# Changes to a minibinder against the Bragavirus anti-sigma 70 protein

A phenylalanine at the end of a helix marks this site on the Bragavirus anti-sigma 70 protein, its ring lying among aliphatic side chains bordered by glutamates. The starting binder has 69 residues and meets the site with two helices and an N-terminal loop. All structures and outcomes here are computed, not measured, and real binding may differ.

Target sequence: MNKLETLSEIFAVISILIKFESEDIIEDENLFIAFINELGIRNNGKLFNKSNLKSLVKSLSDDEKAKLIEEFNTGHKSTYSLIEMYLNRG

Starting binder: MFFKFNRDSVEYFIRLIKRVGKVVKKHKGISPEDDEEFNRKFKRVVIDMAVDIARRHGYPEDFVYYLLR

The predicted pose of the binder on its target:
Amino acid sequence: MNKLETLSEIFAVISILIKFESEDIIEDENLFIAFINELGIRNNGKLFNKSNLKSLVKSLSDDEKAKLIEEFNTGHKSTYSLIEMYLNRG
Amino acid sequence: MFFKFNRDSVEYFIRLIKRVGKVVKKHKGISPEDDEEFNRKFKRVVIDMAVDIARRHGYPEDFVYYLLR
């Protein structure tokens, strides 16, 4: 699974968590990383940690970031803020 | 791969929602009484997200209900 596919799945998880009203899982980075690891999502076969998740996000081109934002921008204020945080501030 | 496959993308997303729901349920320690309320919310989440996918990819909403049967 390539980096864009991996991040698409992670942002899909974020969108799902928002709909489950579980933003607390997203807002705590340690909890979120444990959550995606428990789901079985991997970073090129490896468990996620803070460092490699940040590196994965930083590895995206501006075009790839724009595609993810467009795909997962649902118009919900919380969704947009969280997606932007991980893509732009990461 | 960005949800560009029609039927396969919807089925993939439904499976992902089910996986996430299972882990959320475990995380929240849901009691037997709250279990039914969680399952209703889970079904609503599945429908809402499948409709979003269908809408983005130009599929009618009825297609979503067909896939969920």

Each variant changes only the binder and is built on the current lead, initially the starting design. Its changes carry forward only if it takes the lead.

## 1. F2M, L16Y and M49N

Binder Phe2, in the loop, grazes target Ser8 and Glu71. Leu16 in helix 1 contacts target Glu9 and Ile16, and Met49 in helix 2 covers target Ser15, Ile16 and Lys19. The predicted verdict is destabilizing for binding. Asn49 hydrogen-bonds to target Lys19, but both it and Tyr16 leave target Ile16, and binder Arg19 loses its salt bridge to target Glu9. These losses probably outweigh the new bond.

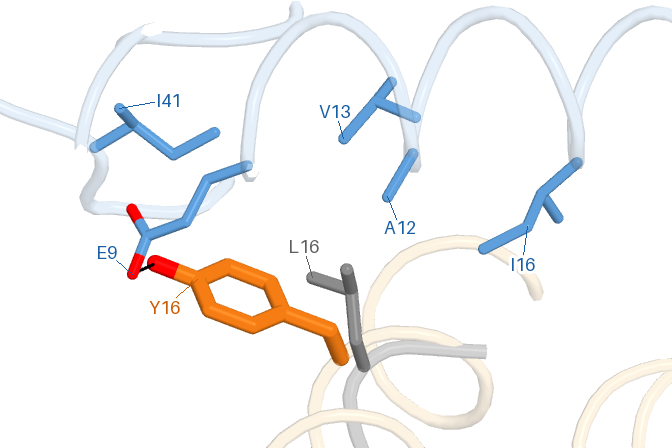
L16Y is shown with the old side chain gray, the new one orange, and target Glu9, Ala12, Val13, Ile16 and Ile41 blue. Only one of the repeated predictions is pictured each time, with dashes for its possible hydrogen bonds; the text counts only contacts that most of the models share.

## 2. K4L and V23L

The binder's loop residue Lys4 has no steady contact, while Val23 in helix 1 rests against target Phe35, Glu38 and Leu39. Predicted affinity increases, and this variant becomes the current lead. Leu23 keeps the same partners, binder Leu4 reaches target Glu71 and Phe72, and binder Met1 settles against target Leu4, Lys67 and Leu68. Added nonpolar contact may explain the gain, though neither change is isolated.

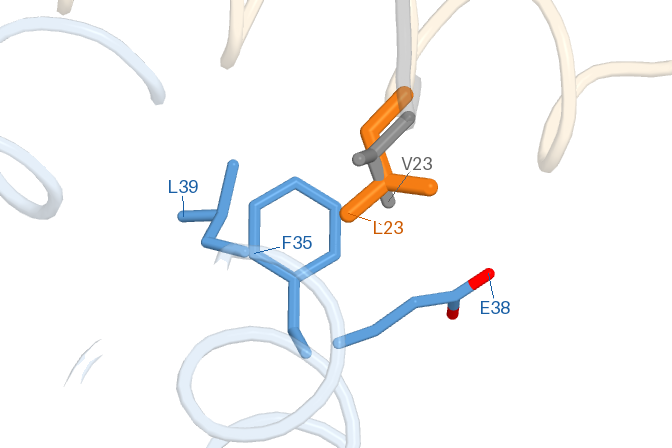
V23L is shown beside target Phe35, Glu38 and Leu39.

## 3. L23G and M49F

Binder Leu23 covers target Phe35, Glu38 and Leu39, and Met49 spans target Ser15, Ile16 and Lys19. The variant shows essentially unchanged predicted binding. Gly23 only skims target Phe35, while Phe49 retains target Ile16 and Lys19. New contacts elsewhere, including binder Ile17 against target Phe20, may compensate for the missing leucine.

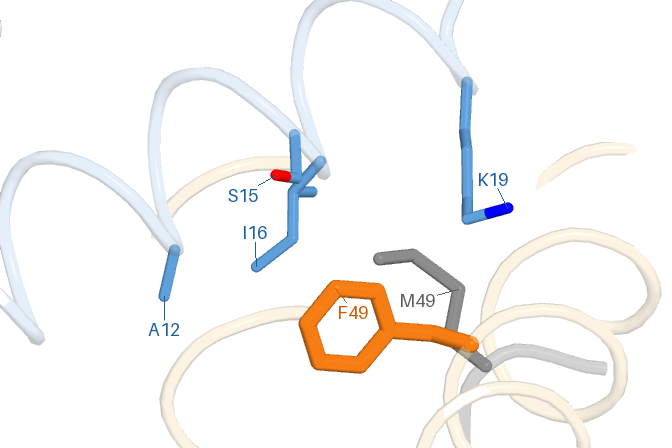
M49F is shown with target Ala12, Ser15, Ile16 and Lys19.

## 4. M1S and H57L

Binder Met1 lies against target Leu4, Lys67 and Leu68, and His57 in helix 2 brushes target Glu71. The modelled interface after these changes is plausibly more stable, and the variant takes the lead. Ser1 only grazes target Glu71 and Leu57 has no steady partner, so the contacts do not explain the gain.

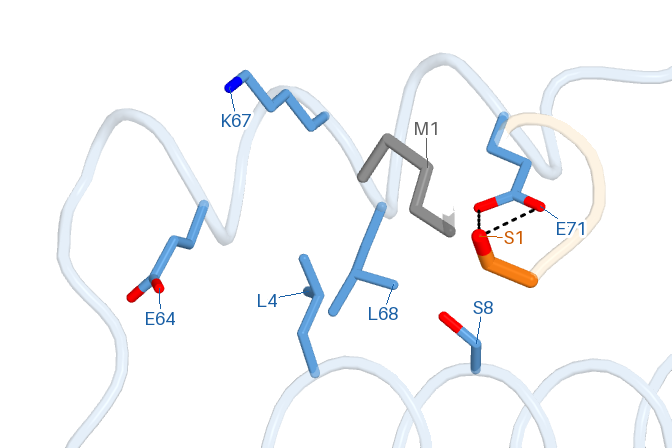
M1S is shown near target Leu4, Lys67, Leu68 and Glu71.

## 5. E11R and V45I

Binder Glu11 in helix 1 makes no lasting contact, whereas Val45 in helix 2 meets target Lys19 and Phe20. The computed effect on binding is about null. Arg11 finds no partner, and Ile45 keeps the valine's neighbors, suggesting that the extra carbon is tolerated.

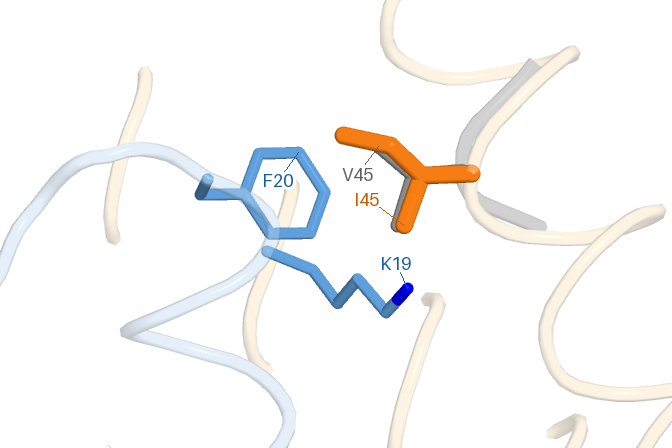
V45I is shown against target Lys19 and Phe20.

## 6. L23A and V45I

Binder Leu23 contacts target Phe35, Glu38 and Leu39, and Val45 contacts target Lys19 and Phe20. Predicted affinity turns out roughly unchanged. Ala23 reaches only target Phe35, while Ile45 keeps both partners. Binder Val24 gains contact with target Phe20, perhaps offsetting the smaller side chain at position 23.

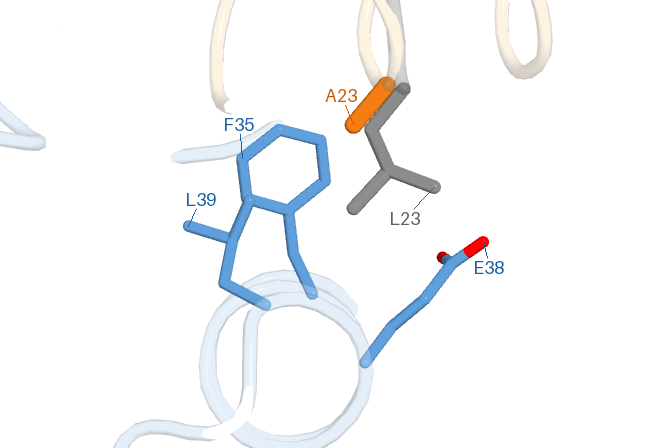
L23A is shown with target Phe35, Glu38 and Leu39.

## 7. S1T and L23I

Binder Ser1 grazes target Glu71, and Leu23 sits on target Phe35, Glu38 and Leu39. The pair is predicted to destabilize binding. Ile23 keeps those partners, but Thr1 has none, and binder Phe3 stops packing against target Glu71. That loss also occurs in the neutral variants 5 and 6, so the cause remains unclear.

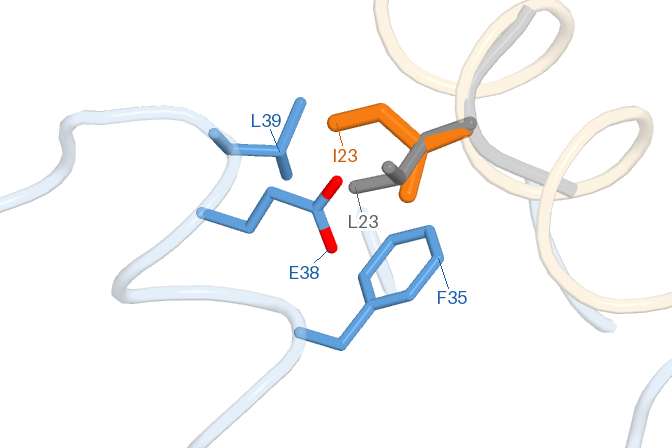
L23I is shown beside target Phe35, Glu38 and Leu39.

## 8. I17V and V20T

In binder helix 1, Ile17 touches target Ile16, and Val20 nestles among target Val13, Ile16, Leu17, Phe35 and Leu39. Computed affinity approximately matches that of the current lead. Val17 keeps its partner, while Thr20 loses target Val13 and Leu39. Threonine's valine-like shape may make its hydroxyl tolerable in this nonpolar setting.

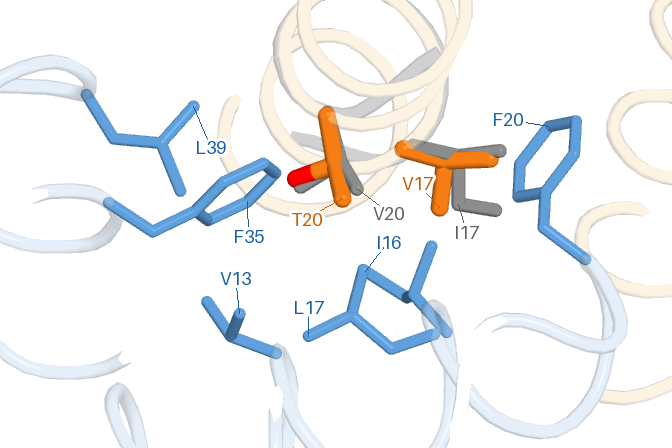
V20T and I17V are shown with target Val13, Ile16, Leu17, Phe20, Phe35 and Leu39.

## 9. L16P and L23V

Binder Leu16 now lies against target Val13 and Ile16, and Leu23 against target Phe35, Glu38 and Leu39. The variant shows far poorer predicted binding. It cannot be placed reliably on the target. Proline, which lacks the backbone hydrogen-bond donor a helix needs, is the likelier cause, since the starting design accommodates Val23.

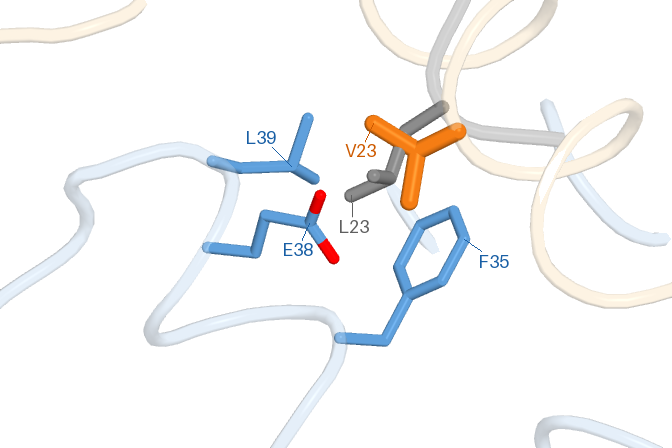
L23V is shown with target Phe35, Glu38 and Leu39.

## 10. F2H and R56L

Binder Phe2 now rests on target Glu71 and Phe72, and Arg56 in helix 2 hydrogen-bonds to the backbone of target Glu71. The modelled interface is plausibly less stable after the changes. His2 has no steady contact, and Leu56 touches target Thr74 but cannot supply the hydrogen bond. Either loss could loosen this end of the interface.

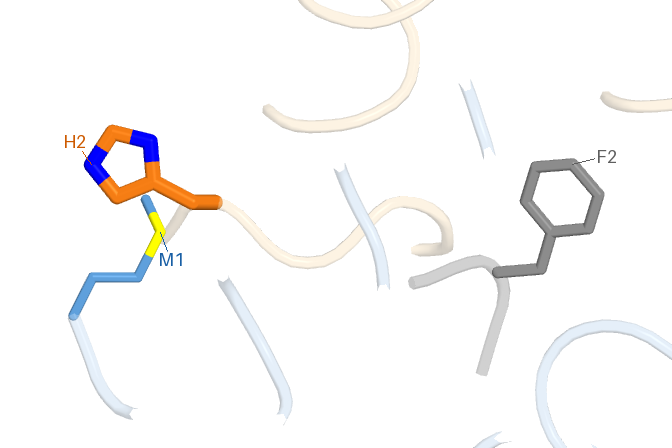
F2H is shown near target Met1, with the old binder laid onto the new pose.

## 11. L4H and K28N

In the current lead, binder Leu4 has no steady contact, and Lys28 in helix 1 skims target Phe20, Glu21 and Ser22. The predicted effect on binding is strongly unfavorable. His4 finds no partner, and Asn28 only brushes target Ser22. Binder Tyr12 and Leu16 lose their packing against target Glu9 and Val13, respectively, which suggests an indirect effect but hardly explains its size.

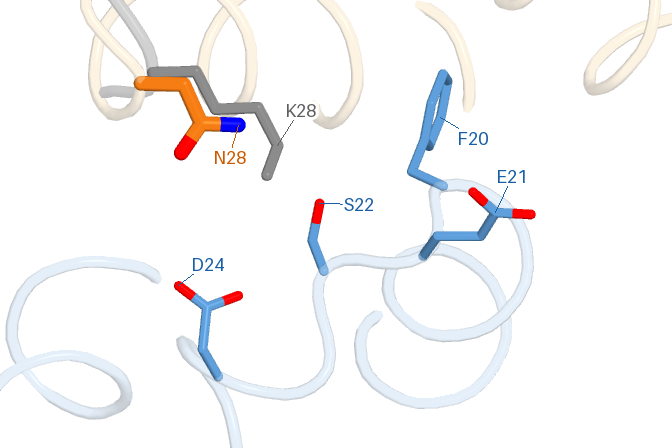
K28N is shown near target Phe20, Glu21, Ser22 and Asp24.

## 12. K41A and R56K

In binder helix 2, Lys41 forms a salt bridge with target Glu21, and Arg56 bonds to the backbone of target Glu71. Computed affinity turns out lower. Ala41 loses the bridge, and Lys56 only grazes target Glu71 and Asn73. Lysine keeps arginine's charge but may lack the reach and geometry for the backbone bond.

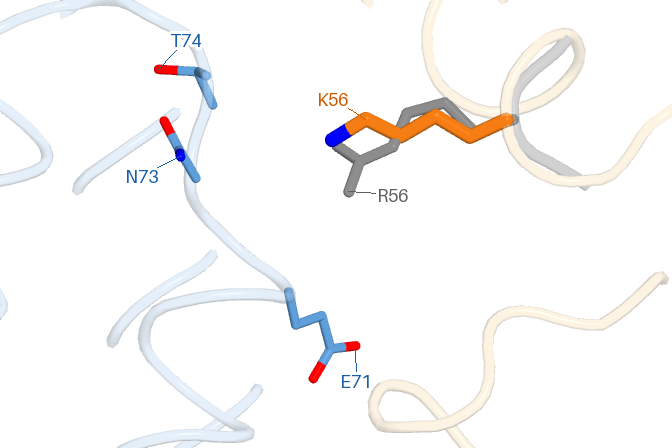
R56K is shown with target Glu71, Asn73 and Thr74.

## 13. F3K, L23I and M49V

The binder's loop residue Phe3 contacts target Leu4, Lys67 and Glu71, with a backbone hydrogen bond to the last. Leu23 covers target Phe35, Glu38 and Leu39, and Met49 covers target Ser15, Ile16 and Lys19. The predicted verdict is strongly destabilizing. Ile23 keeps its partners, but Lys3 disengages and the shorter Val49 reaches only target Lys19. Lost nonpolar coverage at these two positions is a likely reason.

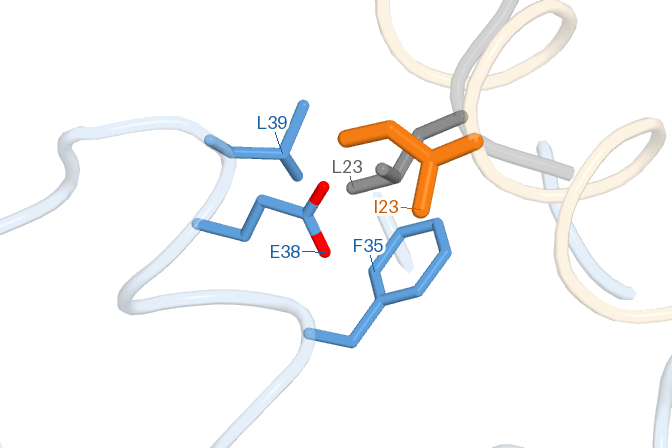
L23I is shown against target Phe35, Glu38 and Leu39.

## 14. L16M, K26E and K41V

Binder Leu16 touches target Val13 and Ile16, while Lys26 in helix 1 and Lys41 form salt bridges with target Glu38 and Glu21, respectively. Predicted affinity decreases sharply relative to the current lead. Met16 contacts target Glu9 and Ile16, both bridges disappear, and binder Phe3, Tyr12 and Phe13 lose some packing. Glu26 may also be repelled by the lysine's former partner.

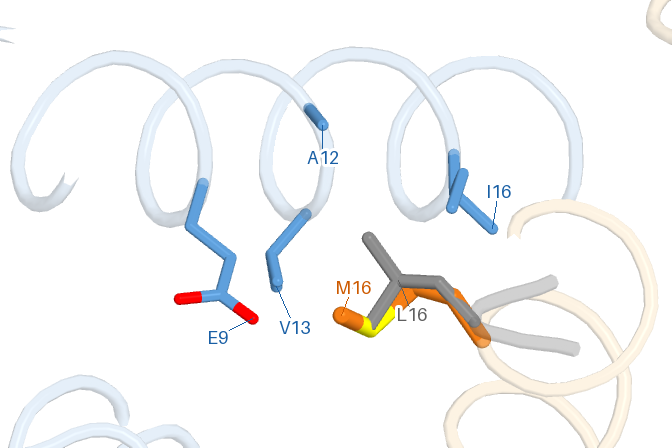
L16M is shown with target Glu9, Ala12, Val13 and Ile16.

## 15. F3L, I17K and K28R

Binder Phe3 contacts target Leu4, Lys67 and Glu71, Ile17 meets target Ile16, and Lys28 lightly touches target Phe20, Glu21 and Ser22. The variant shows much poorer computed binding. No dependable bound arrangement emerges. Placing charged Lys17 against a nonpolar surface is a plausible cause, though the other changes may contribute.

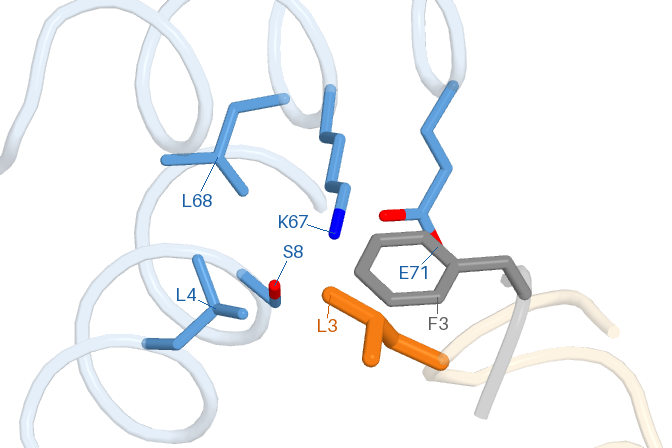
F3L is shown near target Leu4, Ser8, Lys67, Leu68 and Glu71, with the variant laid onto the earlier design's pose.

## 16. D8I, V45I and I53L

Binder Asp8 in helix 1 and Ile53 in helix 2 lack steady target contacts, while Val45 meets target Lys19 and Phe20. The modelled interface is plausibly more stable, and this variant becomes the current lead. Ile45 keeps both partners and binder Val24 gains target Phe20, as in the neutral variants 5 and 6. Ile8 and Leu53 stay off the target, so any contribution from them is probably indirect, perhaps through the binder's fold.

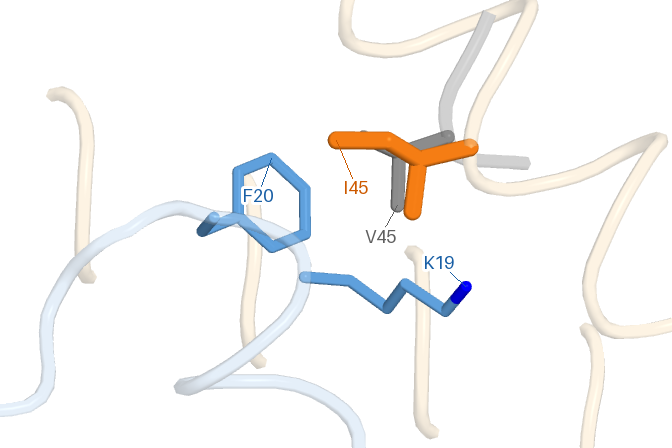
V45I is shown beside target Lys19 and Phe20.

## 17. F3L, L16Q and I45H

Binder Phe3 now only brushes target Glu71, Leu16 contacts target Glu9, Val13 and Ile16, and Ile45 contacts target Lys19 and Phe20. The expected effect on binding is highly unfavorable. The binder's placement is too uncertain to assign contacts. Polar side chains on the nonpolar faces of both helices may be responsible.

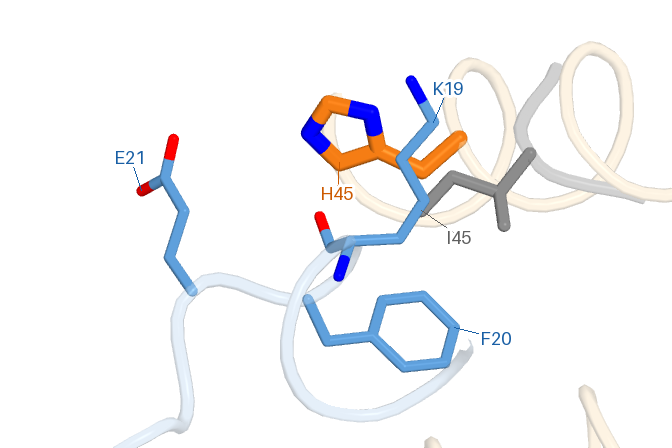
I45H is shown with target Lys19, Phe20 and Glu21.

## 18. L23I and K28R

Binder Leu23 lies on target Phe35, Glu38 and Leu39, and Lys28 grazes target Phe20, Glu21 and Ser22. Predicted affinity turns out about the same. Ile23 retains its partners, and Arg28 hydrogen-bonds to target Ser22 and the backbone of target Phe20. Binder Val24 loses that phenylalanine, possibly cancelling any benefit.

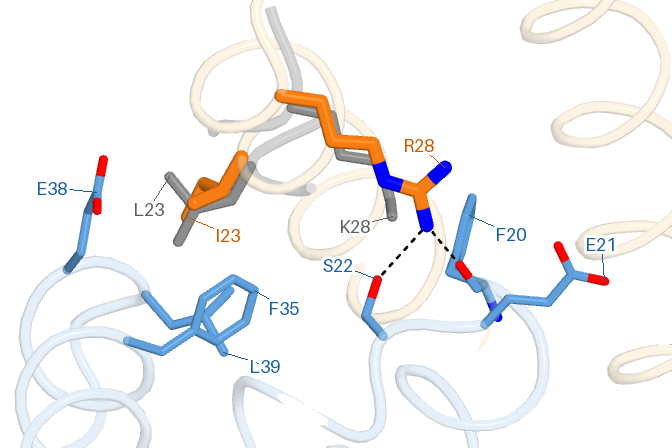
L23I and K28R are shown with target Phe20, Glu21, Ser22, Phe35, Glu38 and Leu39.

## 19. A50G and V51I

Neither Ala50 nor Val51, both in binder helix 2, steadily touches the target. The computed verdict is destabilizing for binding. The new residues also stay off the target, so contacts offer no explanation. Glycine may weaken the helix, or isoleucine may crowd the fold.

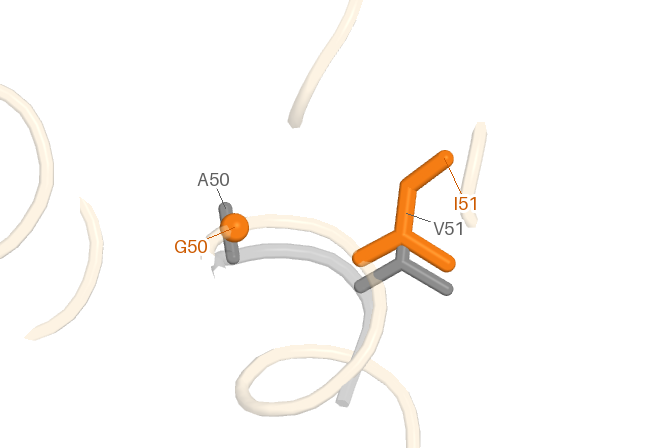
A50G and V51I are shown, with no target residue close enough to draw.

## What the predictions favor

Variant 16 is the best design overall, with far better predicted binding than the start and a confidently modelled interface. It carries M1S, K4L, D8I, V23L, V45I, I53L and H57L.

Final binder: SFFLFNRISVEYFIRLIKRVGKLVKKHKGISPEDDEEFNRKFKRIVIDMAVDLARRLGYPEDFVYYLLR

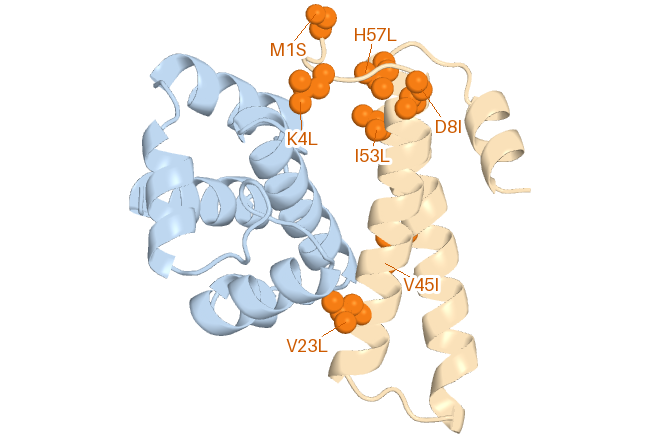
The final complex is shown with the target pale blue, the binder pale orange, and side chains that differ from the start as orange spheres.

The predictions favor a nonpolar face spread across two helices. Binder Phe13, Leu16, Ile17, Val20 and Met49 surround target Ile16, while binder Val24, Phe38, Phe42 and Ile45 enclose target Phe20. Position 16 appears best served by leucine, position 45 by a branched aliphatic residue, and position 49 by a large hydrophobic one. Binder Leu23 suits the patch around target Phe35, although variants with much smaller residues there can hold level.

At the acidic rim, the predictions favor hydrogen-bond donors and positive charge. Binder Tyr12 pairs with target Glu9 and binder Lys26 with target Glu38, while binder Arg19 and Arg56 bond to the target backbone at Leu39 and Glu71. Binder Lys41 also seems worth keeping, although its salt bridge is absent from the final model, as do the hydrophobic loop residues at positions 2 to 4.

The predictions argue against proline within the helices, charge on the nonpolar face and acidic residues opposite the target's glutamates. Because every variant combines changes, these preferences for single positions remain inferences.